Scientist: A phenylalanine sits on a helix of Enterocin A immunity, the bacterial protein we are targeting, with leucines and lysines nearby.

The target sequence is: MKWFAGGSERSVKALELIQNLQNSIEGKSEQKEISQLFQRYQSELESNASSVPFILSRMNVELFEVLTKHKINLSSEQLELLKELQKLSQIRYGY

The starting nanobody, numbered sequentially rather than by an antibody scheme, is: EVQLVESGGGLVQAGGSLRLSCVASGIILEDQLMAWYRQPPGNERDWVATIFQDLTVYADSVKGRFTVSRDNAKNTLYLQMNSLEPEDTATYYCWDNLHDIWGQGTLVTVSS

Co-folded model of the target and the binder:
Amino acid sequence: MKWFAGGSERSVKALELIQNLQNSIEGKSEQKEISQLFQRYQSELESNASSVPFILSRMNVELFEVLTKHKINLSSEQLELLKELQKLSQIRYGY
Amino acid sequence: EVQLVESGGGLVQAGGSLRLSCVASGIILEDQLMAWYRQPPGNERDWVATIFQDLTVYADSVKGRFTVSRDNAKNTLYLQMNSLEPEDTATYYCWDNLHDIWGQGTLVTVSS
């Protein structure tokens, strides 16, 4: 427990990263679909309905499908936020 | 100068396999959002697969048959295509999201 971060710490960080991404896309024509996606997964994270890595893995798949389908180009800053978000989805248990 | 060069295309019979390569220069692929697209004859480019760090995502039409991977030491992106079908016939392109650049394409023809 002491060195194993609980779901609430990962959930808080994930919610922060998602909010920063949402702010960065504000005003773009594709914002509606991506904003709705983020809202659904923010609700799952807040509700603790399942594990944080599982929720983020599903969100990442859907997000990259939307970005790629619409050929949405990302800034270096947005890519950095996505890198951090992807790392949160890959927590390994086995301590 | 940033370049992407695809290779590995060719003629293959249905059920066969091919591995495509996309060699990058002028950028380091390791942390890039990269994708494969394909353009069937007379049609628009369709998305095939995306890779970003350890995440891979596939179009439904290729899921389970195609695998995207990256060799960071060779700065090369791969697309392993198995169980090929005639509808997989297309020119295949790799794409780098950050720089919005494409390679020249490599033609894959799948005969029945």

Colleague: That is the target's Phe64. Every structure and effect on binding here comes from computation, not experiment. Each trial makes substitutions in the reference, the best nanobody so far.

Scientist: Do Thr50→Leu and Gln53→Met in CDR2 give the target a stronger partner?

Colleague: Yes, a stronger one is predicted, and it becomes the reference. Leu50 trades a hydrogen bond to target Thr68 for packing against Thr68 and Phe64. Met53 keeps target Lys83 and Gln86 and adds Lys87. Both plausibly add nonpolar contact, though neither can take sole credit.

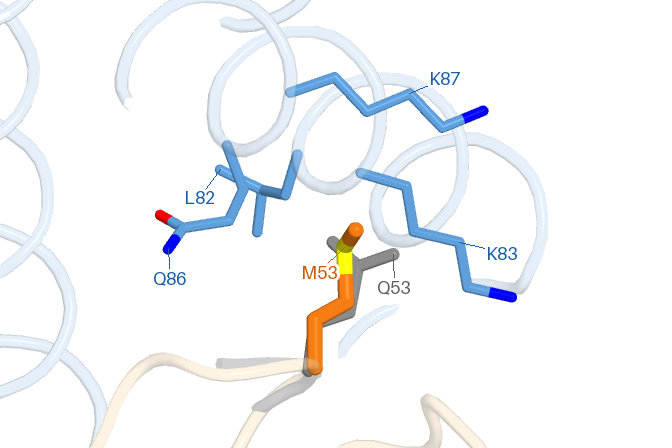
Gln53→Met beside target Lys83, Gln86 and Lys87, with the old side chain gray, the new one orange and the target blue. Throughout, dashed lines are the polar contacts of just the one model drawn; the text counts only contacts that most of the models share.

Scientist: How does Phe52→Tyr with Leu55→Met rank?

Colleague: Far below the reference in predicted binding, with no reliable placement. Phe52 had nestled among target Phe64, Leu79, Leu82 and Lys83, and Leu55 against Asn60 and Phe64. That largely oily hollow may have no room for a hydroxyl, but Met55 could also be responsible.

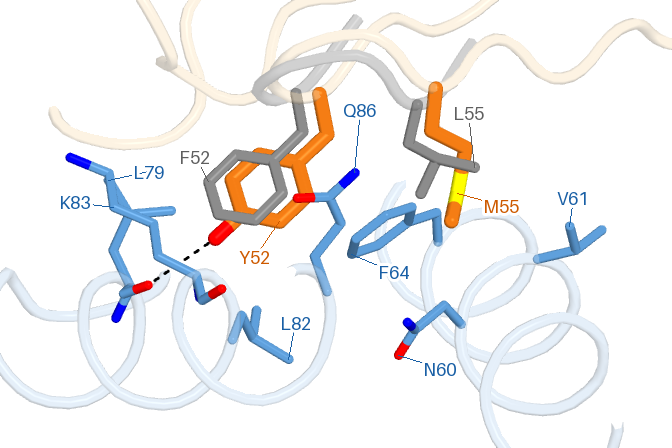
Phe52→Tyr and Leu55→Met near target Asn60, Phe64, Leu79 and Leu82.

Scientist: Would Val57→Leu with Asn97→Arg strengthen the grip?

Colleague: No, the modelled grip weakens. Leu57 shifts from target Val61 to Phe64, keeping Glu65. In CDR3, Arg97 hydrogen-bonds to the backbone of target Ile72 instead of Leu74, and stops packing against Asn73 and Leu74. Its long, charged chain may fit that loop poorly.

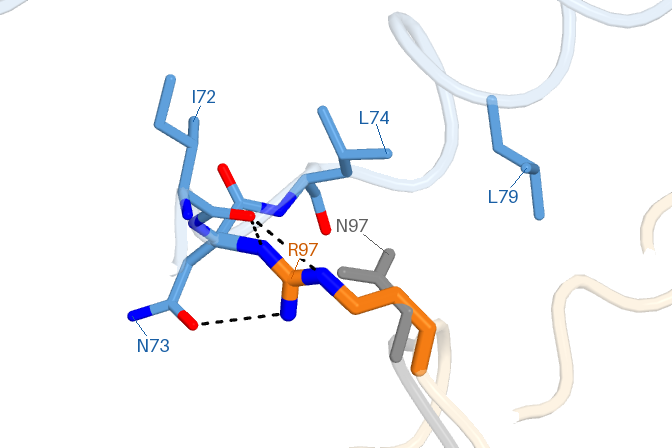
Asn97→Arg beside target Ile72, Asn73 and Leu74.

Scientist: Do Gln32→Glu and Met53→Gln make a stronger partner?

Colleague: No, a weaker one is predicted. Position 32, in CDR1, only grazes the target either way. Gln53 gives up target Lys87, which suggests methionine better suits the lysine's hydrocarbon stem.

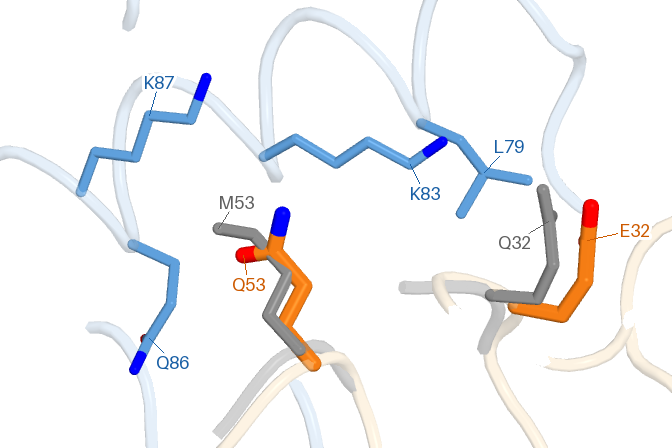
Met53→Gln and Gln32→Glu near target Leu79, Lys83 and Lys87.

Scientist: Where does Met53→Gln with Asp54→Ser rank?

Colleague: Below the reference, by prediction. Ser54 preserves the hydrogen bonds to target Gln86 and Gln90, while Gln53 again misses Lys87. That recurring loss points toward position 53, though removing aspartate's charge could matter too.

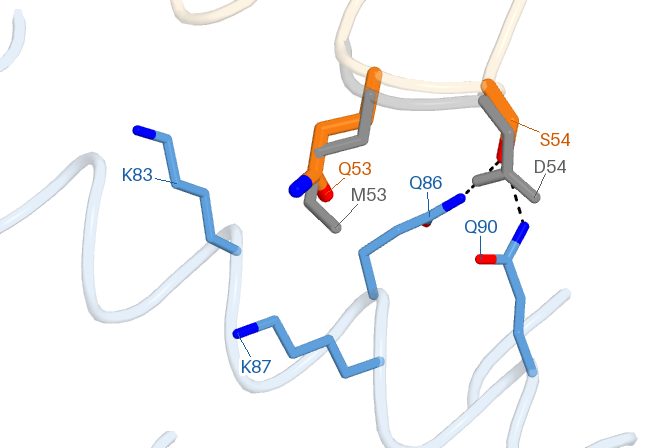
Asp54→Ser and Met53→Gln near target Gln86, Lys87 and Gln90.

Scientist: Would Asn97→Leu tighten the grip?

Colleague: No, it is expected to loosen it. The nanobody adopts a different pose, with Leu97 against target Gln86, away from Asn73 and Leu74. Asparagine's hydrogen bond to the Leu74 backbone may help position this particular reference.

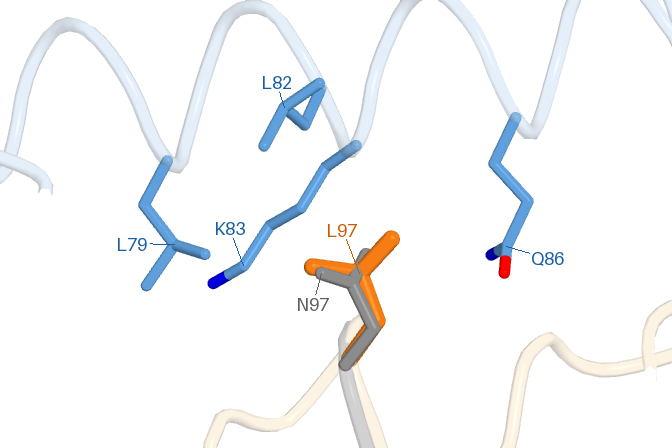
Asn97→Leu near target Lys83 and Gln86, with the old binder laid onto the new pose.

Scientist: Does Met34→Leu in CDR1 make a stronger partner?

Colleague: Yes, in the predictions, and it becomes the reference. Neither side chain steadily touches the target. Elsewhere, binder Asp31 gains a salt bridge to target Lys83 and binder Tyr37 packs against Thr68, although binder Leu33 leaves Leu79. I infer an indirect effect on how the loop sits.

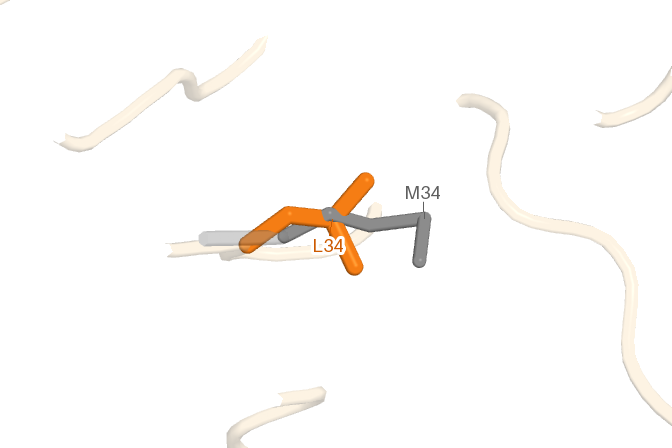
Met34→Leu, with no target residue close enough to draw.

Scientist: How does Val57→Leu rank alone?

Colleague: Level with the reference in computed binding, so valine stays. Leu57 touches target Val61 but loses Glu65. Its tolerance here makes Arg97 the likelier cause of the earlier decline.

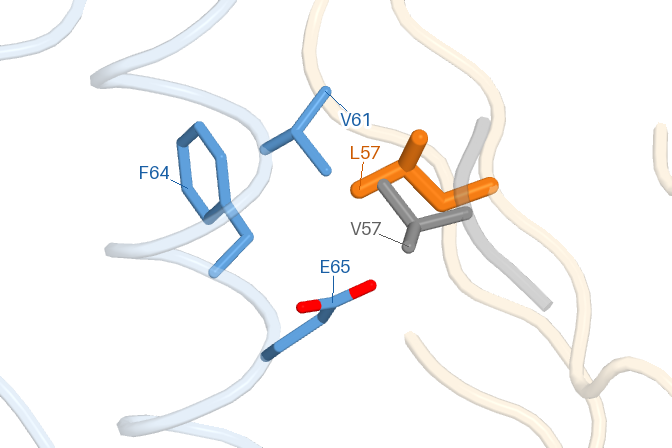
Val57→Leu beside target Val61, Phe64 and Glu65.

Scientist: Would Met53→Leu with Leu98→Phe improve the grip?

Colleague: No, the predicted grip weakens. Leu53 misses target Lys87, so hydrophobicity alone seems insufficient there. Phe98 keeps target Ser75 but exchanges Leu79 for Ser76, giving up a nonpolar partner. Either could hurt.

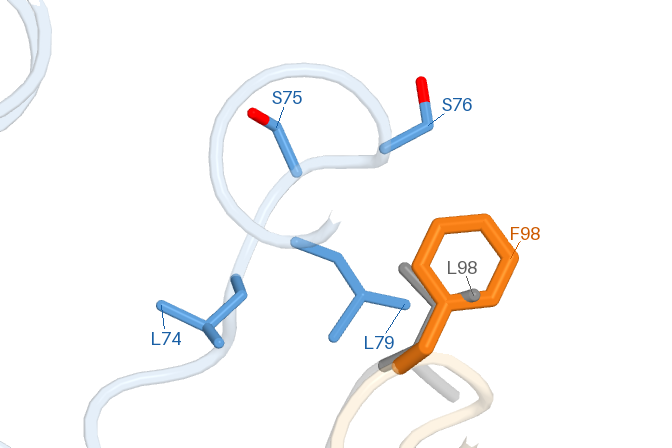
Leu98→Phe near target Ser75, Ser76 and Leu79.

Scientist: Do Asp31→Asn and Asp100→Asn give a stronger partner?

Colleague: No, an equivalent one is predicted, and the reference stands. Asn31 loses the salt bridge to target Lys83, and Asn100 only brushes target Asn73, whose hydrogen bond with the binder's Leu98 backbone is new. Neither charge appears essential.

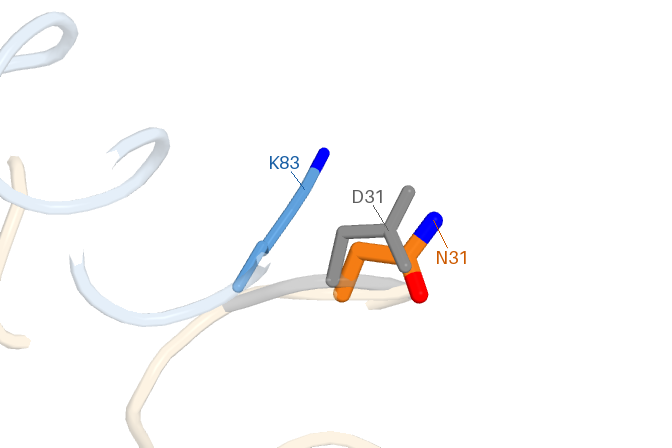
Asp31→Asn beside target Lys83.

Scientist: How does Trp95→His with Asn97→Leu rank?

Colleague: Above the reference in predicted binding, so both carry forward. His95 abandons tryptophan's contact with target Lys71. Leu97 replaces asparagine's polar side-chain contacts by packing against target Leu67, Thr68 and Leu74, with a backbone-to-backbone hydrogen bond to Leu74. Binder Leu33 moves from Phe64 to the same patch.

Leu97 fared worse earlier, so context matters. The smaller His95 may let this hydrophobic cluster form, but Leu34 is also new since then.

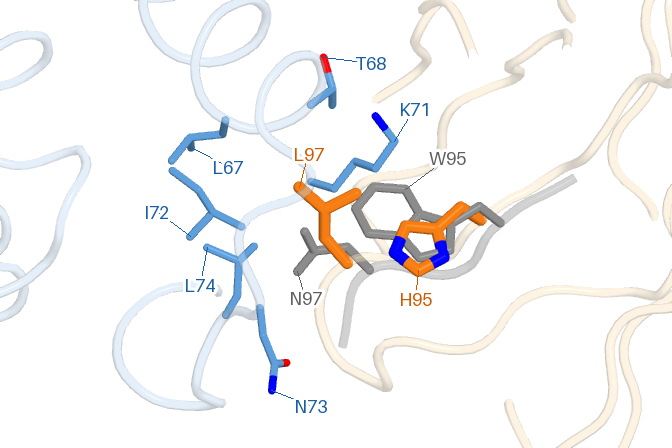
Asn97→Leu and Trp95→His near target Leu67, Thr68, Lys71 and Leu74.

Scientist: Would Asp54→Leu with Leu98→Pro strengthen the grip?

Colleague: No, the model has it weakening. Leu54 cannot make aspartate's hydrogen bonds to target Gln86 and Gln90. Pro98 keeps target Leu79 and swaps Ser75 for Leu74, while neighboring Leu97 loses both its packing and hydrogen bond with Leu74. Proline's rigid ring may distort the loop.

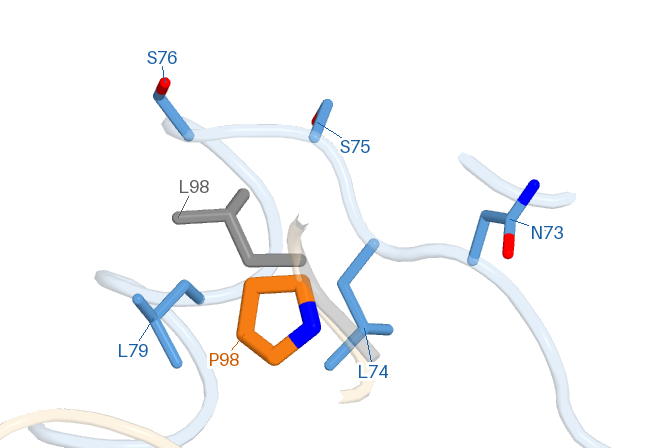
Leu98→Pro near target Leu74, Ser75 and Leu79.

Scientist: Do Asp31→Ala and Asp100→Tyr make a stronger partner?

Colleague: No, a far weaker one is predicted. Position 31 scarcely reaches the target before or after. Tyr100 adds target Lys71 to its Asn73 contact, but binder Leu33, Ala35 and Trp47 all lose interactions with Thr68. Perhaps the bulky ring nudges the nanobody off that helix.

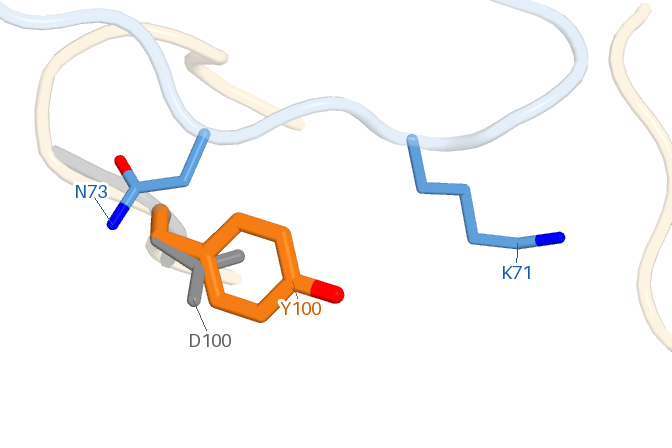
Asp100→Tyr beside target Lys71 and Asn73.

Scientist: Where does Leu33→Ile with Asp54→Ser rank?

Colleague: Far below the reference in modelled binding. Ile33 keeps target Leu74 but leaves Leu67 and Thr68 for Phe64 and Leu79, and Ser54 bonds only to target Gln90, losing Gln86. Isoleucine's branching near the backbone may unsettle the cluster, though the two effects are inseparable.

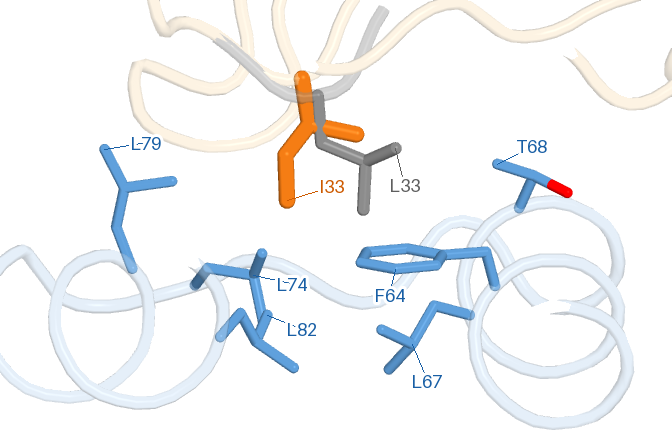
Leu33→Ile among target Phe64, Leu67, Thr68, Leu74 and Leu79.

Scientist: Would Ile28→Thr in CDR1 tighten the grip?

Colleague: No, predicted binding stays roughly where it was, as does the reference. Neither residue makes lasting contact with the target.

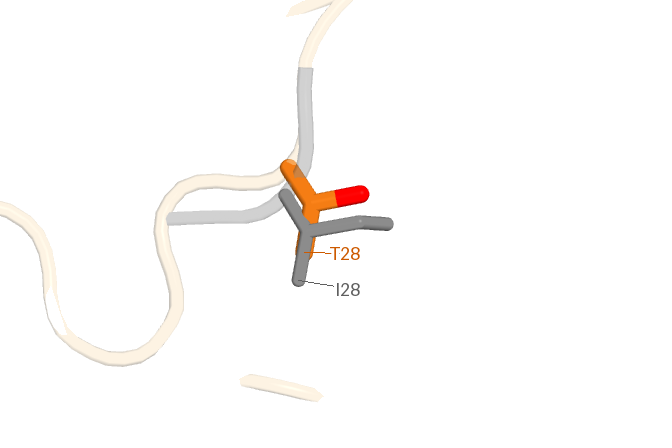
Ile28→Thr, with no target residue near enough to show.

Scientist: Do Phe52→Trp and Asp54→Met give a stronger partner?

Colleague: No, a far weaker one is expected, and the model finds no dependable pose. Tryptophan may overfill phenylalanine's hollow between target Phe64, Leu79 and Leu82, and methionine is a poor substitute for aspartate's hydrogen bonding to Gln86 and Gln90.

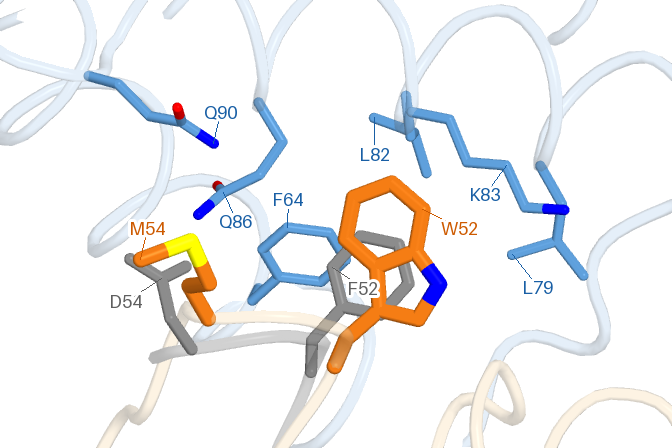
Phe52→Trp and Asp54→Met near target Phe64, Leu79, Leu82, Gln86 and Gln90.

Scientist: How does Leu50→Thr with Leu98→Ala rank?

Colleague: Below the reference, as computed. Thr50 regains its hydrogen bond to target Thr68 but loses Phe64 and Glu65. Ala98 loses target Ser75 and only skims Leu79, and binder Leu97 stops packing against Leu67 and Leu74. Both smaller side chains probably leave gaps.

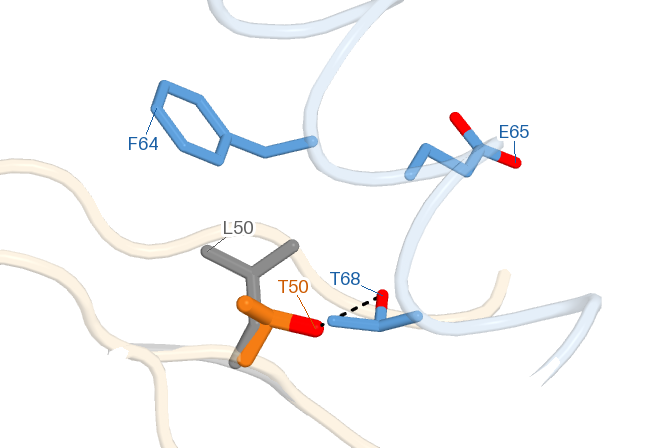
Leu50→Thr beside target Phe64, Glu65 and Thr68.

Scientist: Would Leu50→Tyr strengthen the grip?

Colleague: No, the predicted grip is far weaker. Tyr50 keeps target Phe64, Glu65 and Thr68 and even adds a hydrogen bond to the Val61 backbone. The contacts don't explain the drop, though crowding is possible.

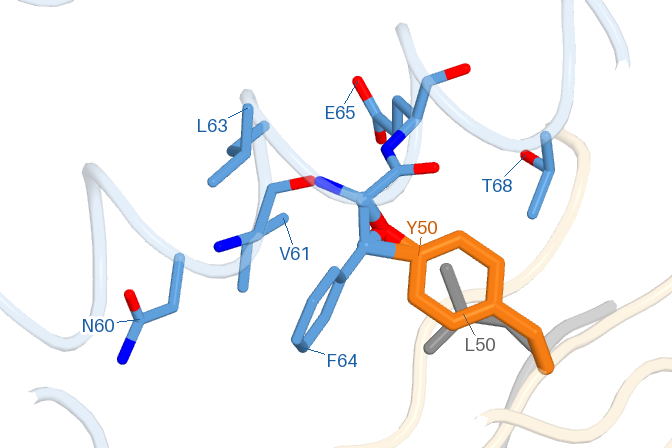
Leu50→Tyr near target Val61, Phe64, Glu65 and Thr68.

Scientist: Which design comes out best overall?

Colleague: The one carrying Met34→Leu, Thr50→Leu, Gln53→Met, Trp95→His and Asn97→Leu. It is predicted to bind far better than the start, with a confidently modelled interface.

Its sequence is: EVQLVESGGGLVQAGGSLRLSCVASGIILEDQLLAWYRQPPGNERDWVALIFMDLTVYADSVKGRFTVSRDNAKNTLYLQMNSLEPEDTATYYCHDLLHDIWGQGTLVTVSS

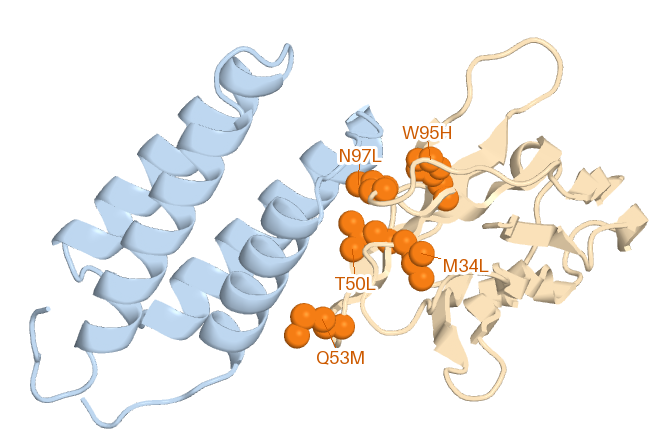
The final complex, with the target pale blue, the binder pale orange and side chains that differ from the start as orange spheres.

Scientist: So what does this target want from a binder?

Colleague: The predictions favor closely fitted nonpolar side chains. Binder Leu50 and Phe52 flank target Phe64, binder Leu33 and Leu97 cover Leu67, Thr68 and Leu74, and binder Leu98 meets Leu79. Leu97 is favored in the company of His95 and Leu34. Framework Tyr37 and Trp47 also hold target Thr68.

At the polar edge, they favor Met53 reaching target Lys87, and Asp54 bonding to Gln86 and Gln90. Binder positions 28 and 57 tolerate some change, as do the charges at 31 and 100.

They argue against tyrosine at 50. With less certainty, since these came in pairs, they also disfavor larger rings at 52, tyrosine at 100, isoleucine at 33, arginine at 97, nonpolar residues at 54 and replacing Leu98. Fit appears to matter more than simply adding contacts.